Designing an antibody Fv against a Microbacterium flavin-nucleotide-binding protein

The starting design was an antibody Fv whose heavy and light chains sat side by side on a flavin-nucleotide-binding protein from Microbacterium. The target sequence may represent a single domain of that protein.

Target sequence: MRARDCWALLQGGGVGRLALVAVDGAPDLYPVDFTVHDGCLYVRSGPGSKLAALAARPQVAFETDGLDDGCRWSVVVRGQAARLDRDDEIEASGILDLVSSSPTPKHDFVCITPNRLSGRRFRVFPATAPQGAEQITGSPRVR

Starting design: VH: QVQLVQSGPEVKKPGTSMKISCKASGFTLLNFLPQWVRQARGQRLEWIGWIHFLADLTNYAQKFQERVTITRDMSTSTAYMELSSLRSEDTAVYYCAAENREDKAFDYWGQGTLVTVSS VL: DIQMTQSPSSLSASVGDRVTITCRASQSVEDYLNWYQQKPGRAPKLLIYAADDLESGVPSRFSGSGSGTDFTLTISSLQPEDFATYYCQQGLENIFTFGQGTKLEIK

Folding the sequences together gives this model.
């Protein structure tokens, strides 16, 4: 998919998965709500310390997916993440206008600056079979 | 109205440092993604680095990694680029530009700052 | 770093001519390829972004094409104000490289 197509799919926001390297060097994966603004992804995180790893290792991956007119799609973002935890930076950013209008306690936000986007789209069965594709069929073996 | 206004020309001696500024107006801090680019006479445009204004995250071209520092002041909507250990080949016009993050194009440019390094 | 090579380095053309400038990347930059016009003593001006999208306010005689490694800027009917140097630029991975430029002169 072209980058413009990936951005179009991301504009809807929603739920995604943020992958990072934890303080102990292990991979971590978090379901997160996200929004898009001016080519960056903004993720609201609850209070907590799991984002501390981003100070040392800002390289992250992010994935979201959906279903559109019988086609399943996914977009993977690779980028650099930074924690936004200072009230003056959060207010100056305008990010509070992008997230829900509902009142919330103070939260940490993560800004993901994408380095690269990639996406896939494929038809959900029983759509038409791909032309020229070889179908592999077989009965389950019953004992 | 979106504008990028840079500091005035400088004449520097080799071995010293220079620091130039780029003040943005008409941007929100969320939308300001300053880039620094230079152009010596008769030469191509050469990317130096960027700063994520909101996150204070920087990325520098490898050529400049050891000598460049890019900073920002959120209260004045101003980005700064400092280049140390100046040499005569650093004589160039230095531009700041704003990047659109979706297409990576530089859609707004400052007027340029001539920095001359001579003994 | 991704190398960007423009061809030709310079060309002369007459008003009304169709002009084509090429840009080749040393590896795929997908569609993260942008074109700029620069006149002497001025900052560059964005013409084309995302390989083929026309920037607002840019005359429709300018067009871009290509993807991956090979890109083209076309001026369909050269006007007097089009004498300038043209640069391509890639931004894949948030690392940026410009071509060496193509100087367009009037015959």
């Amino acid at each position: 998919m072209r980058a413009r197509d990936c951005w179009a799919l991301l504009q809807g926001g929603g739920v995604g998965r943020l992958a990072l390297v934890a303080v102990d060097g292990a991979p971590d994966l978090y379901p997160v709500d996200f929004t898009v603004h001016d080519g960056c992804l903004y993720v609201r995180s609850g209070p907590g310390s799991k984002l501390a790893a981003l100070a040392a290792r800002p390289q992250v991956a992010f994935e979201t997916d959906g279903l559109d007119d019988g086609c399943r799609w996914s977009v993977v973002v690779r980028g650099q993440a930074a924690r936004l935890d200072r009230d003056d930076e959060i207010e100056a950013s305008g990010i509070l206008d992008l997230v829900s209008s509902s009142p919330t306690p103070k939260h940490d936000f993560v800004c993901i600056t994408p380095n690269r986007l990639s996406g896939r789209r494929f038809r959900v069965f029983p759509a038409t079979a791909p032309q020229g594709a070889e179908q592999i069929t077989g009965s389950p073996r019953v004992r | 109205q979106v504008q990028l206004v840079q500091s005035g020309p400088e004449v520097k001696k080799p071995g010293t440092s220079m620091k130039i500024s780029c003040k943005a107006s008409g941007f929100t801090l969320l939308n300001f993604l300053p880039q620094w680019v230079r152009q010596a006479r008769g030469q191509r445009l050469e990317w130096i680095g960027w700063i994520h204004f909101l996150a204070d995250l920087t990325n520098y071209a490898q050529k400049f990694q050891e000598r460049v520092t890019i900073t920002r002041d959120m209260s004045t909507s101003t980005a700064y680029m400092e280049l140390s250990s100046l040499r005569s080949e650093d004589t160039a016009v230095y531009y700041c530009a704003a990047e659109n993050r979706e297409d990576k194009a530089f859609d707004y440019w400052g007027q340029g700052t001539l920095v001359t390094v001579s003994s | 770093d991704i190398q960007m090579t423009q061809s030709p380095s310079s060309l002369s053309a007459s008003v009304g001519d169709r002009v084509t400038i090429t840009c080749r990347a040393s590896q795929s930059v997908e569609d993260y390829l942008n074109w700029y016009q620069q006149k002497p003593g001025r900052a560059p001006k964005l013409l084309i972004y995302a390989a083929d999208d026309l920037e607002s306010g840019v005359p429709s005689r300018f067009s871009g094409s290509g993807s991956g490694t090979d890109f083209t800027l076309t001026i369909s009917s050269l006007q007097p104000e089009d004498f300038a140097t043209y640069y391509c630029q890639q931004g894949l991975e948030n690392i940026f490289t410009f071509g060496q430029g193509t100087k367009l002169e009037i015959k």

Residues are numbered sequentially along each chain, not by an antibody scheme. Fv residues are marked heavy or light, and all others belong to the target. Every structure here is a model, and every verdict on binding is a prediction from the modeled interface, not a measurement.

In the starting model, heavy L30 in CDR-H1 lay against target H37, Y42, S93 and L98, while heavy N31 hydrogen-bonded to H37 and D38. CDR-H2 rested on the strand carrying C111 and T113, and CDR-H3 reached W7, Q11, G39 and P114. The light chain met a positively charged region, with light D31, D52 and D53 forming salt bridges to R2 or R4, and light E30 and E93 to R116. A script chose the swaps, and each round was compared with the working design, the best one up to that point.

Round 1. Light E30D, in CDR-L1, was predicted to be harmless. Aspartate is one methylene shorter than glutamate but has the same charge, and it kept the salt bridge to target R116. Either length apparently served here. The starting design remained the working design.

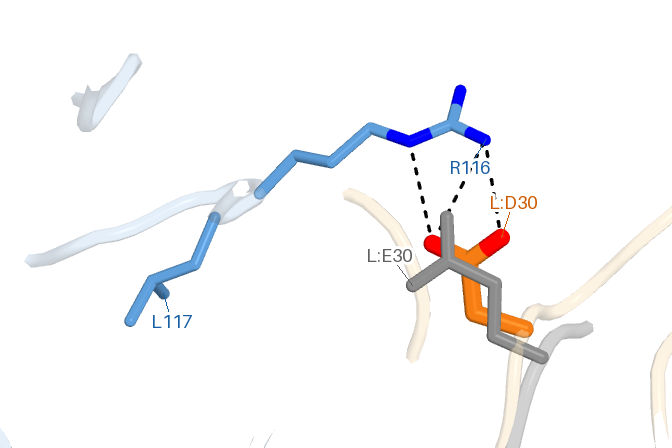
Light E30D beside target R116 and L117, with the old side chain in gray, the new one in orange and target residues in blue. Here and below, any dashes link polar atoms that lie close in one sampled model; only those that persist from model to model count as bonds in the text.

Round 2. Heavy H52K, in CDR-H2, left predicted binding about the same. The histidine had touched target C111 and T113 and hydrogen-bonded to the latter, whereas lysine kept only the C111 contact. Nearby heavy residues also lost touch with target A92 and S93. The hydrogen bond to T113 therefore seemed to contribute little. The swap was not kept.

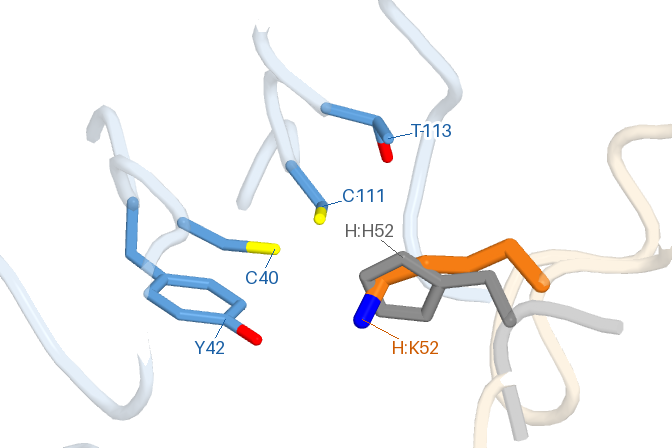
Heavy H52K with target C40, Y42, C111 and T113.

Round 3. Heavy L33I, light Y32R and light E93N together gave a far poorer predicted binder. The variant could not be placed on the target with confidence, so its contacts were unknown. Beforehand, heavy L33 had made no lasting contact, light Y32 had rested on target A3, and light E93 had formed a salt bridge with R116. Adding a positive charge and removing a negative one may have been a poor match for this arginine-rich surface, but no single swap could be blamed. All were dropped.

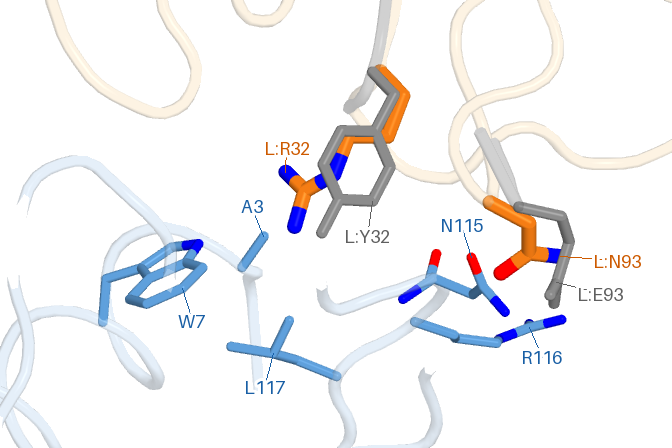
Light E93N and Y32R, laid onto the earlier design's pose, with target A3, W7, N115, R116 and L117.

Round 4. Light E93D, in CDR-L3, was predicted to be helpful. Like the glutamate, the aspartate formed a salt bridge with target R116 and a main-chain hydrogen bond with N115, but it nestled against N115 instead of R116. The shorter side chain may have held the charge in place with less flexibility to give up. Heavy L29, L54 and M74 lost contacts elsewhere, so the gain was not simply a matter of touching more of the target. This variant became the working design.

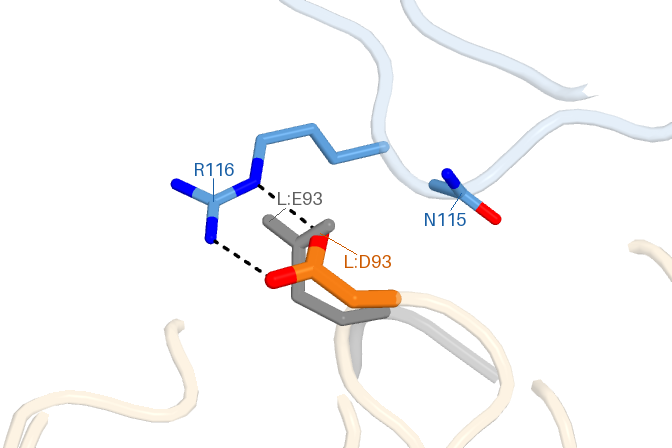
Light E93D with target N115 and R116.

Round 5. With heavy E102Y, in CDR-H3, the Fv was a better predicted binder. In the working design, the glutamate had only leaned on target W7. Tyrosine kept that contact, extended over D38 and G39, and hydrogen-bonded to Q11 and to the backbone of D38 and G39. A large neutral side chain plausibly suited the space between this helix and loop better than an acid, particularly with the acidic D38 close by. The swap was carried forward.

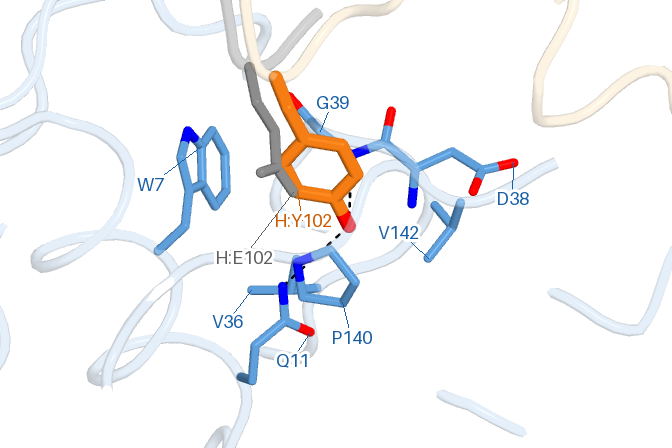
Heavy E102Y with target W7, Q11, V36, D38 and G39.

Round 6. Heavy N100D, also in CDR-H3, was predicted to be very harmful. The asparagine had lain against R141 and R143 in the target's C-terminal tail. Aspartate might seem a natural partner for arginines, yet it held no consistent contact, and the Fv settled in a different position. Light Y32 gained contacts with target R116 and L117, but heavy R101 left C40 and heavy Y102 lost its hydrogen bonds to the D38 and G39 backbone. The neutral amide may have helped hold CDR-H3 in shape. It was retained.

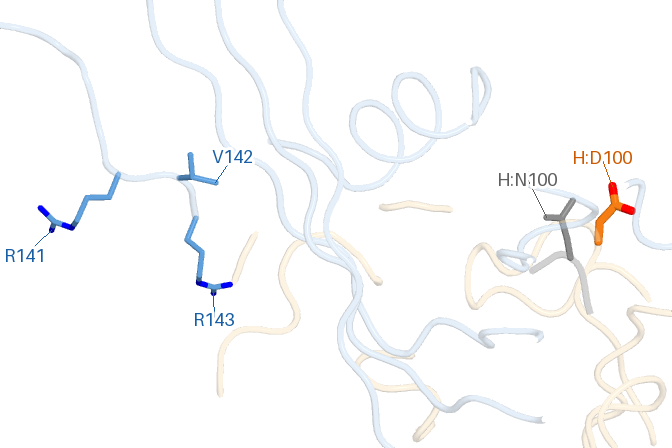
Heavy N100D with target R141, V142 and R143.

Round 7. Heavy Y102L produced a poorer predicted binder. Leucine still touched target W7 and G39, but it lost D38 and the tyrosine's hydrogen bonds to Q11 and the loop backbone. Heavy L30 also parted from S93. Being hydrophobic was apparently not enough here, and the short, branched side chain may have fitted the space less well. Tyrosine stayed.

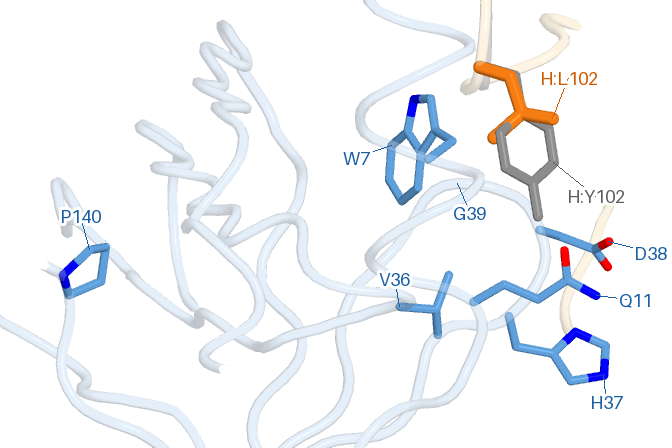
Heavy Y102L with target W7, Q11, D38 and G39.

Round 8. The combination of heavy L54S, D103T and K104H was predicted to be helpful. In CDR-H2, heavy L54 had only grazed target Y42 and L84, whereas the serine made a main-chain hydrogen bond with D85. In CDR-H3, neither residue at heavy 103 engaged the target consistently, and heavy 104 traded a hydrogen bond to the P114 backbone for contact with N115. Heavy L30 gained target I90, and heavy N31 gained C40 and the H37 backbone, although contacts with S93 and A3, and that of heavy R101 with C40, were lost. A smaller residue at heavy 54 may have let the loop sit closer, but the credit could not be divided among the swaps. All three entered the working design.

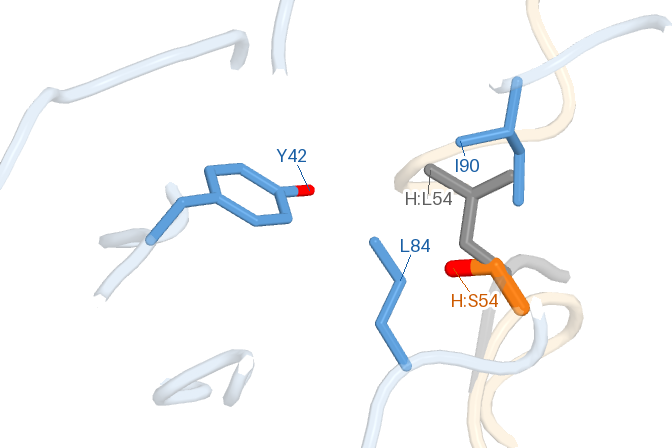
Heavy L54S with target Y42, L84 and I90.

Round 9. A variant carrying heavy H52V, heavy A55W and light D53W was a poorer predicted binder. The valine lost the histidine's contact with target C111 and only brushed T113. Tryptophan at heavy 55 lay across A82, C111 and T113, where alanine had scarcely reached the surface. Light W53, in CDR-L2, touched R4 but could not replace the salt bridge. Heavy L30 gained E89 while losing H37, I90 and I95. The added bulk may have cost better contacts than it supplied, though the swaps were not separated. None was kept.

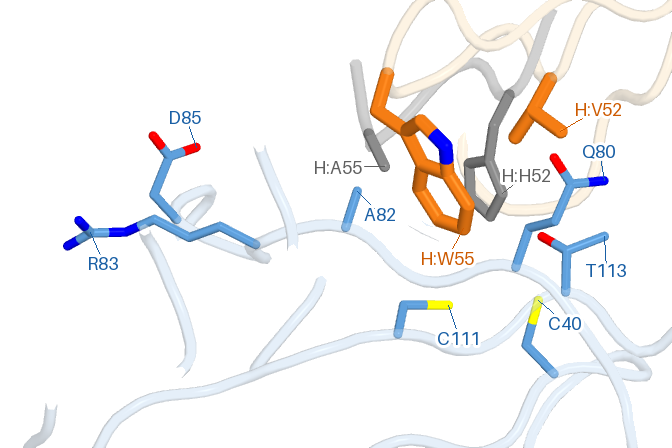
Heavy A55W and H52V with target Q80, A82, C111 and T113.

Round 10. Heavy R101F, light E30D and light D31E were predicted to be very harmful in combination. No reliable placement emerged for the variant. In the working design, heavy R101 had rested on target G39 and hydrogen-bonded to the P114 backbone, while light E30 and D31 paired with R116 and R2. Both light swaps preserved charge, which made the heavy swap the likelier cause, although this round could not establish that. The working design was unchanged.

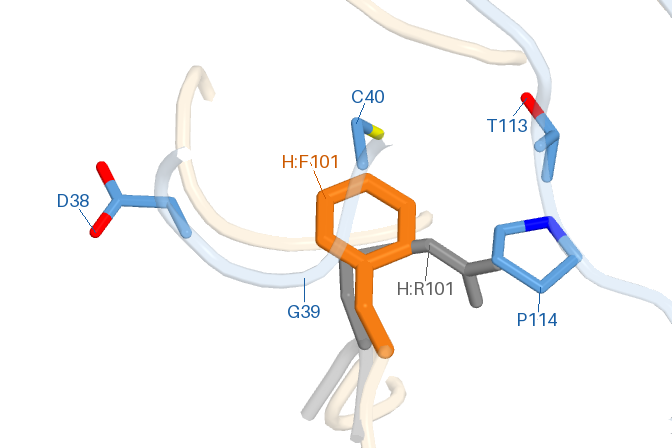
Heavy R101F with target D38, G39, C40, T113 and P114.

Round 11. Combining heavy R101F, light D31E and light N94G gave a much poorer predicted binder. The phenylalanine lay against target G39, C40 and T113 but made no hydrogen bond to P114. Light E31 kept the R2 salt bridge and reached A3. Glycine at light 94, in CDR-L3, gave up the asparagine's hydrogen bonds to P114 and N115, and heavy L30 and N31 lost some contacts too. New contacts, including heavy W50 with target Q80, apparently did not make up for the lost hydrogen bonds. The set was dropped.

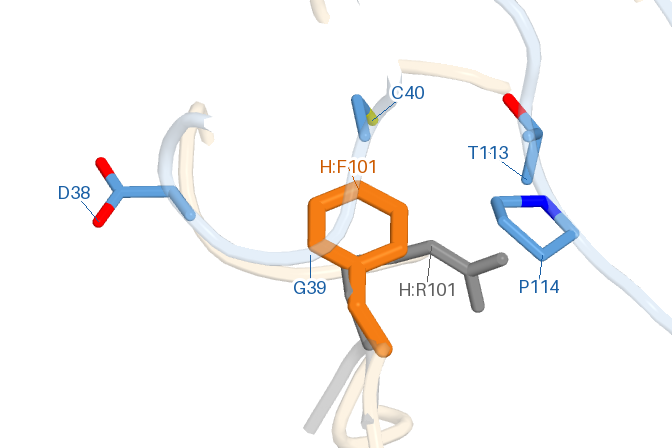
Heavy R101F with target G39, C40, T113 and P114.

Round 12. On its own, light D31E was predicted to be harmless. The glutamate preserved the salt bridge with target R2, lay against R2 and A3, and added a hydrogen bond to the A3 backbone. These additions brought no clear predicted benefit, and the swap was unlikely to explain rounds 10 and 11. Aspartate was retained.

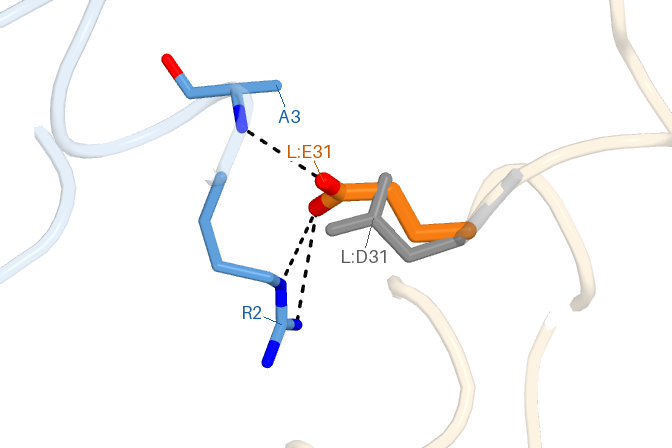
Light D31E with target R2 and A3.

Round 13. Heavy R101F alone made the Fv a far poorer predicted binder. The model found no trustworthy binding position, and this swap was thus sufficient to account for the declines in rounds 10 and 11. Arginine offers a long, flexible chain that could lie over target G39, along with hydrogen-bond donors suited to the P114 backbone. A rigid, nonpolar ring probably could not fill both roles. Arginine stayed.

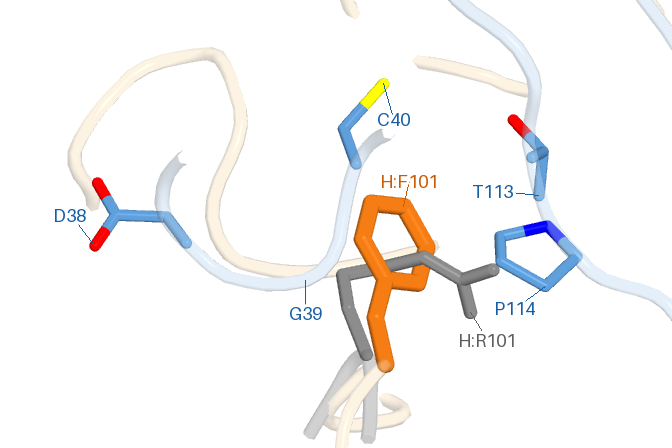
Heavy R101F with target D38, G39, C40, T113 and P114.

Round 14. Taken together, heavy S54K, heavy D56E and light L92M were predicted to be harmful. The lysine lost the main-chain hydrogen bond with target D85 and only skimmed L84 and E89. Heavy 56 went from slight contact with A82, R83 and D85 to nothing consistent, while light M92 touched R116 just as leucine had. The Fv moved on the target, gaining hydrogen bonds to W7 and L117 but pulling heavy L30 away from H37, Y42 and I90. Longer CDR-H2 side chains may have unseated the heavy chain, though none was tested alone. The swaps were discarded.

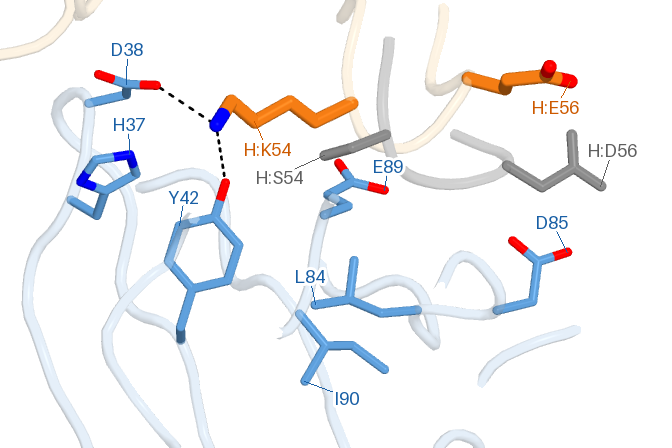
Heavy S54K and D56E with target Y42, L84, D85, E89 and I90.

Round 15. Light E30D, now made in the updated working design, was predicted to make little difference. Unlike in round 1, the aspartate did not maintain the salt bridge with target R116. That bridge seemed dispensable, perhaps because light D93 also paired with R116. Glutamate was kept.

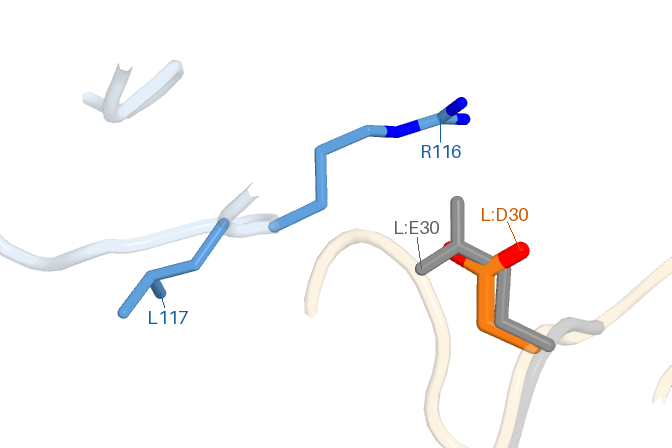
Light E30D with target R116 and L117.

Round 16. Heavy Y102M yielded an about equally good predicted binder. Methionine stayed against target W7 and made a backbone hydrogen bond to it, but gave up the tyrosine's contacts with D38 and G39. Heavy N31 gained a hydrogen bond to H37. Neither a ring nor a hydroxyl was therefore required. A long, uncharged side chain may be what tyrosine and methionine offered and glutamate and leucine did not, although leucine was tried in an earlier working design. Tyrosine remained.

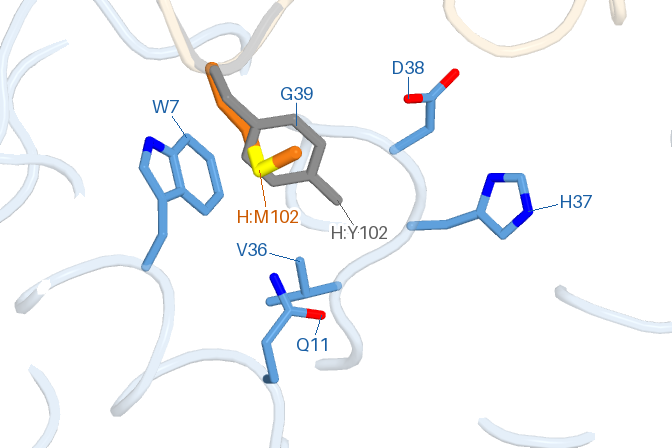
Heavy Y102M with target W7, Q11, D38 and G39.

Round 17. Light D31L, L92E and D93R gave a much poorer predicted binder. The variant's position on the target was too uncertain to read contacts from. The swaps removed the acid paired with target R2, put a charge where leucine had rested on R116, and reversed the charge of the residue engaging N115 and R116. Repulsion between light R93 and target R116 was a plausible contributor, but it was not isolated. The swaps were not adopted.

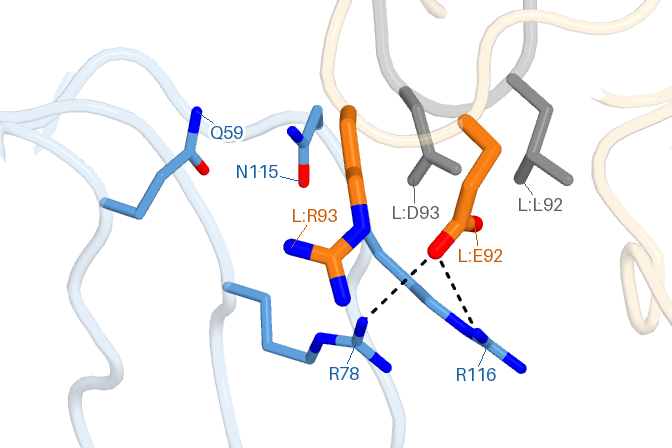
Light D93R and L92E with target Q59, R78, N115 and R116.

The best design overall was the one from round 8, carrying light E93D and heavy L54S, E102Y, D103T and K104H. It was a far better predicted binder than the start, and its interface was modeled with moderate confidence.

Final design: VH: QVQLVQSGPEVKKPGTSMKISCKASGFTLLNFLPQWVRQARGQRLEWIGWIHFSADLTNYAQKFQERVTITRDMSTSTAYMELSSLRSEDTAVYYCAAENRYTHAFDYWGQGTLVTVSS VL: DIQMTQSPSSLSASVGDRVTITCRASQSVEDYLNWYQQKPGRAPKLLIYAADDLESGVPSRFSGSGSGTDFTLTISSLQPEDFATYYCQQGLDNIFTFGQGTKLEIK

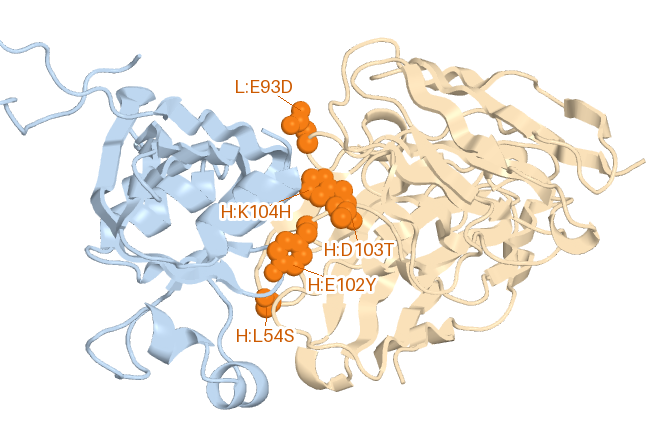
The whole final complex, with the target in pale blue, the Fv in pale orange and side chains that differ from the start as orange spheres.

Against this target, the predictions favored an acidic light chain facing R2, R4 and R116. Aspartate was preferred at light 93, while either acid served at light 30 and 31. Light D52 and D53 paired with the N-terminal arginines, and light N94 hydrogen-bonded to P114 and N115. Variants that removed the acid at light 53 or 93 were poorer predicted binders, though always alongside other swaps.

On the heavy chain, the predictions favored a long, uncharged residue at 102 against target W7, tyrosine or methionine, together with arginine at 101 and asparagine at 100. Heavy L30 lay among target H37, Y42, L84, I90 and I95, with heavy N31 hydrogen-bonding beside it, though neither was swapped. Serine at heavy 54, next to target D85, belonged to a favored set with heavy T103 and H104. The predictions argued most directly against heavy N100D and R101F, and less strongly against leucine at heavy 102. With less certainty, they also disfavored extra bulk at heavy 54 to 56 and positive charge on the light chain near the target's arginines.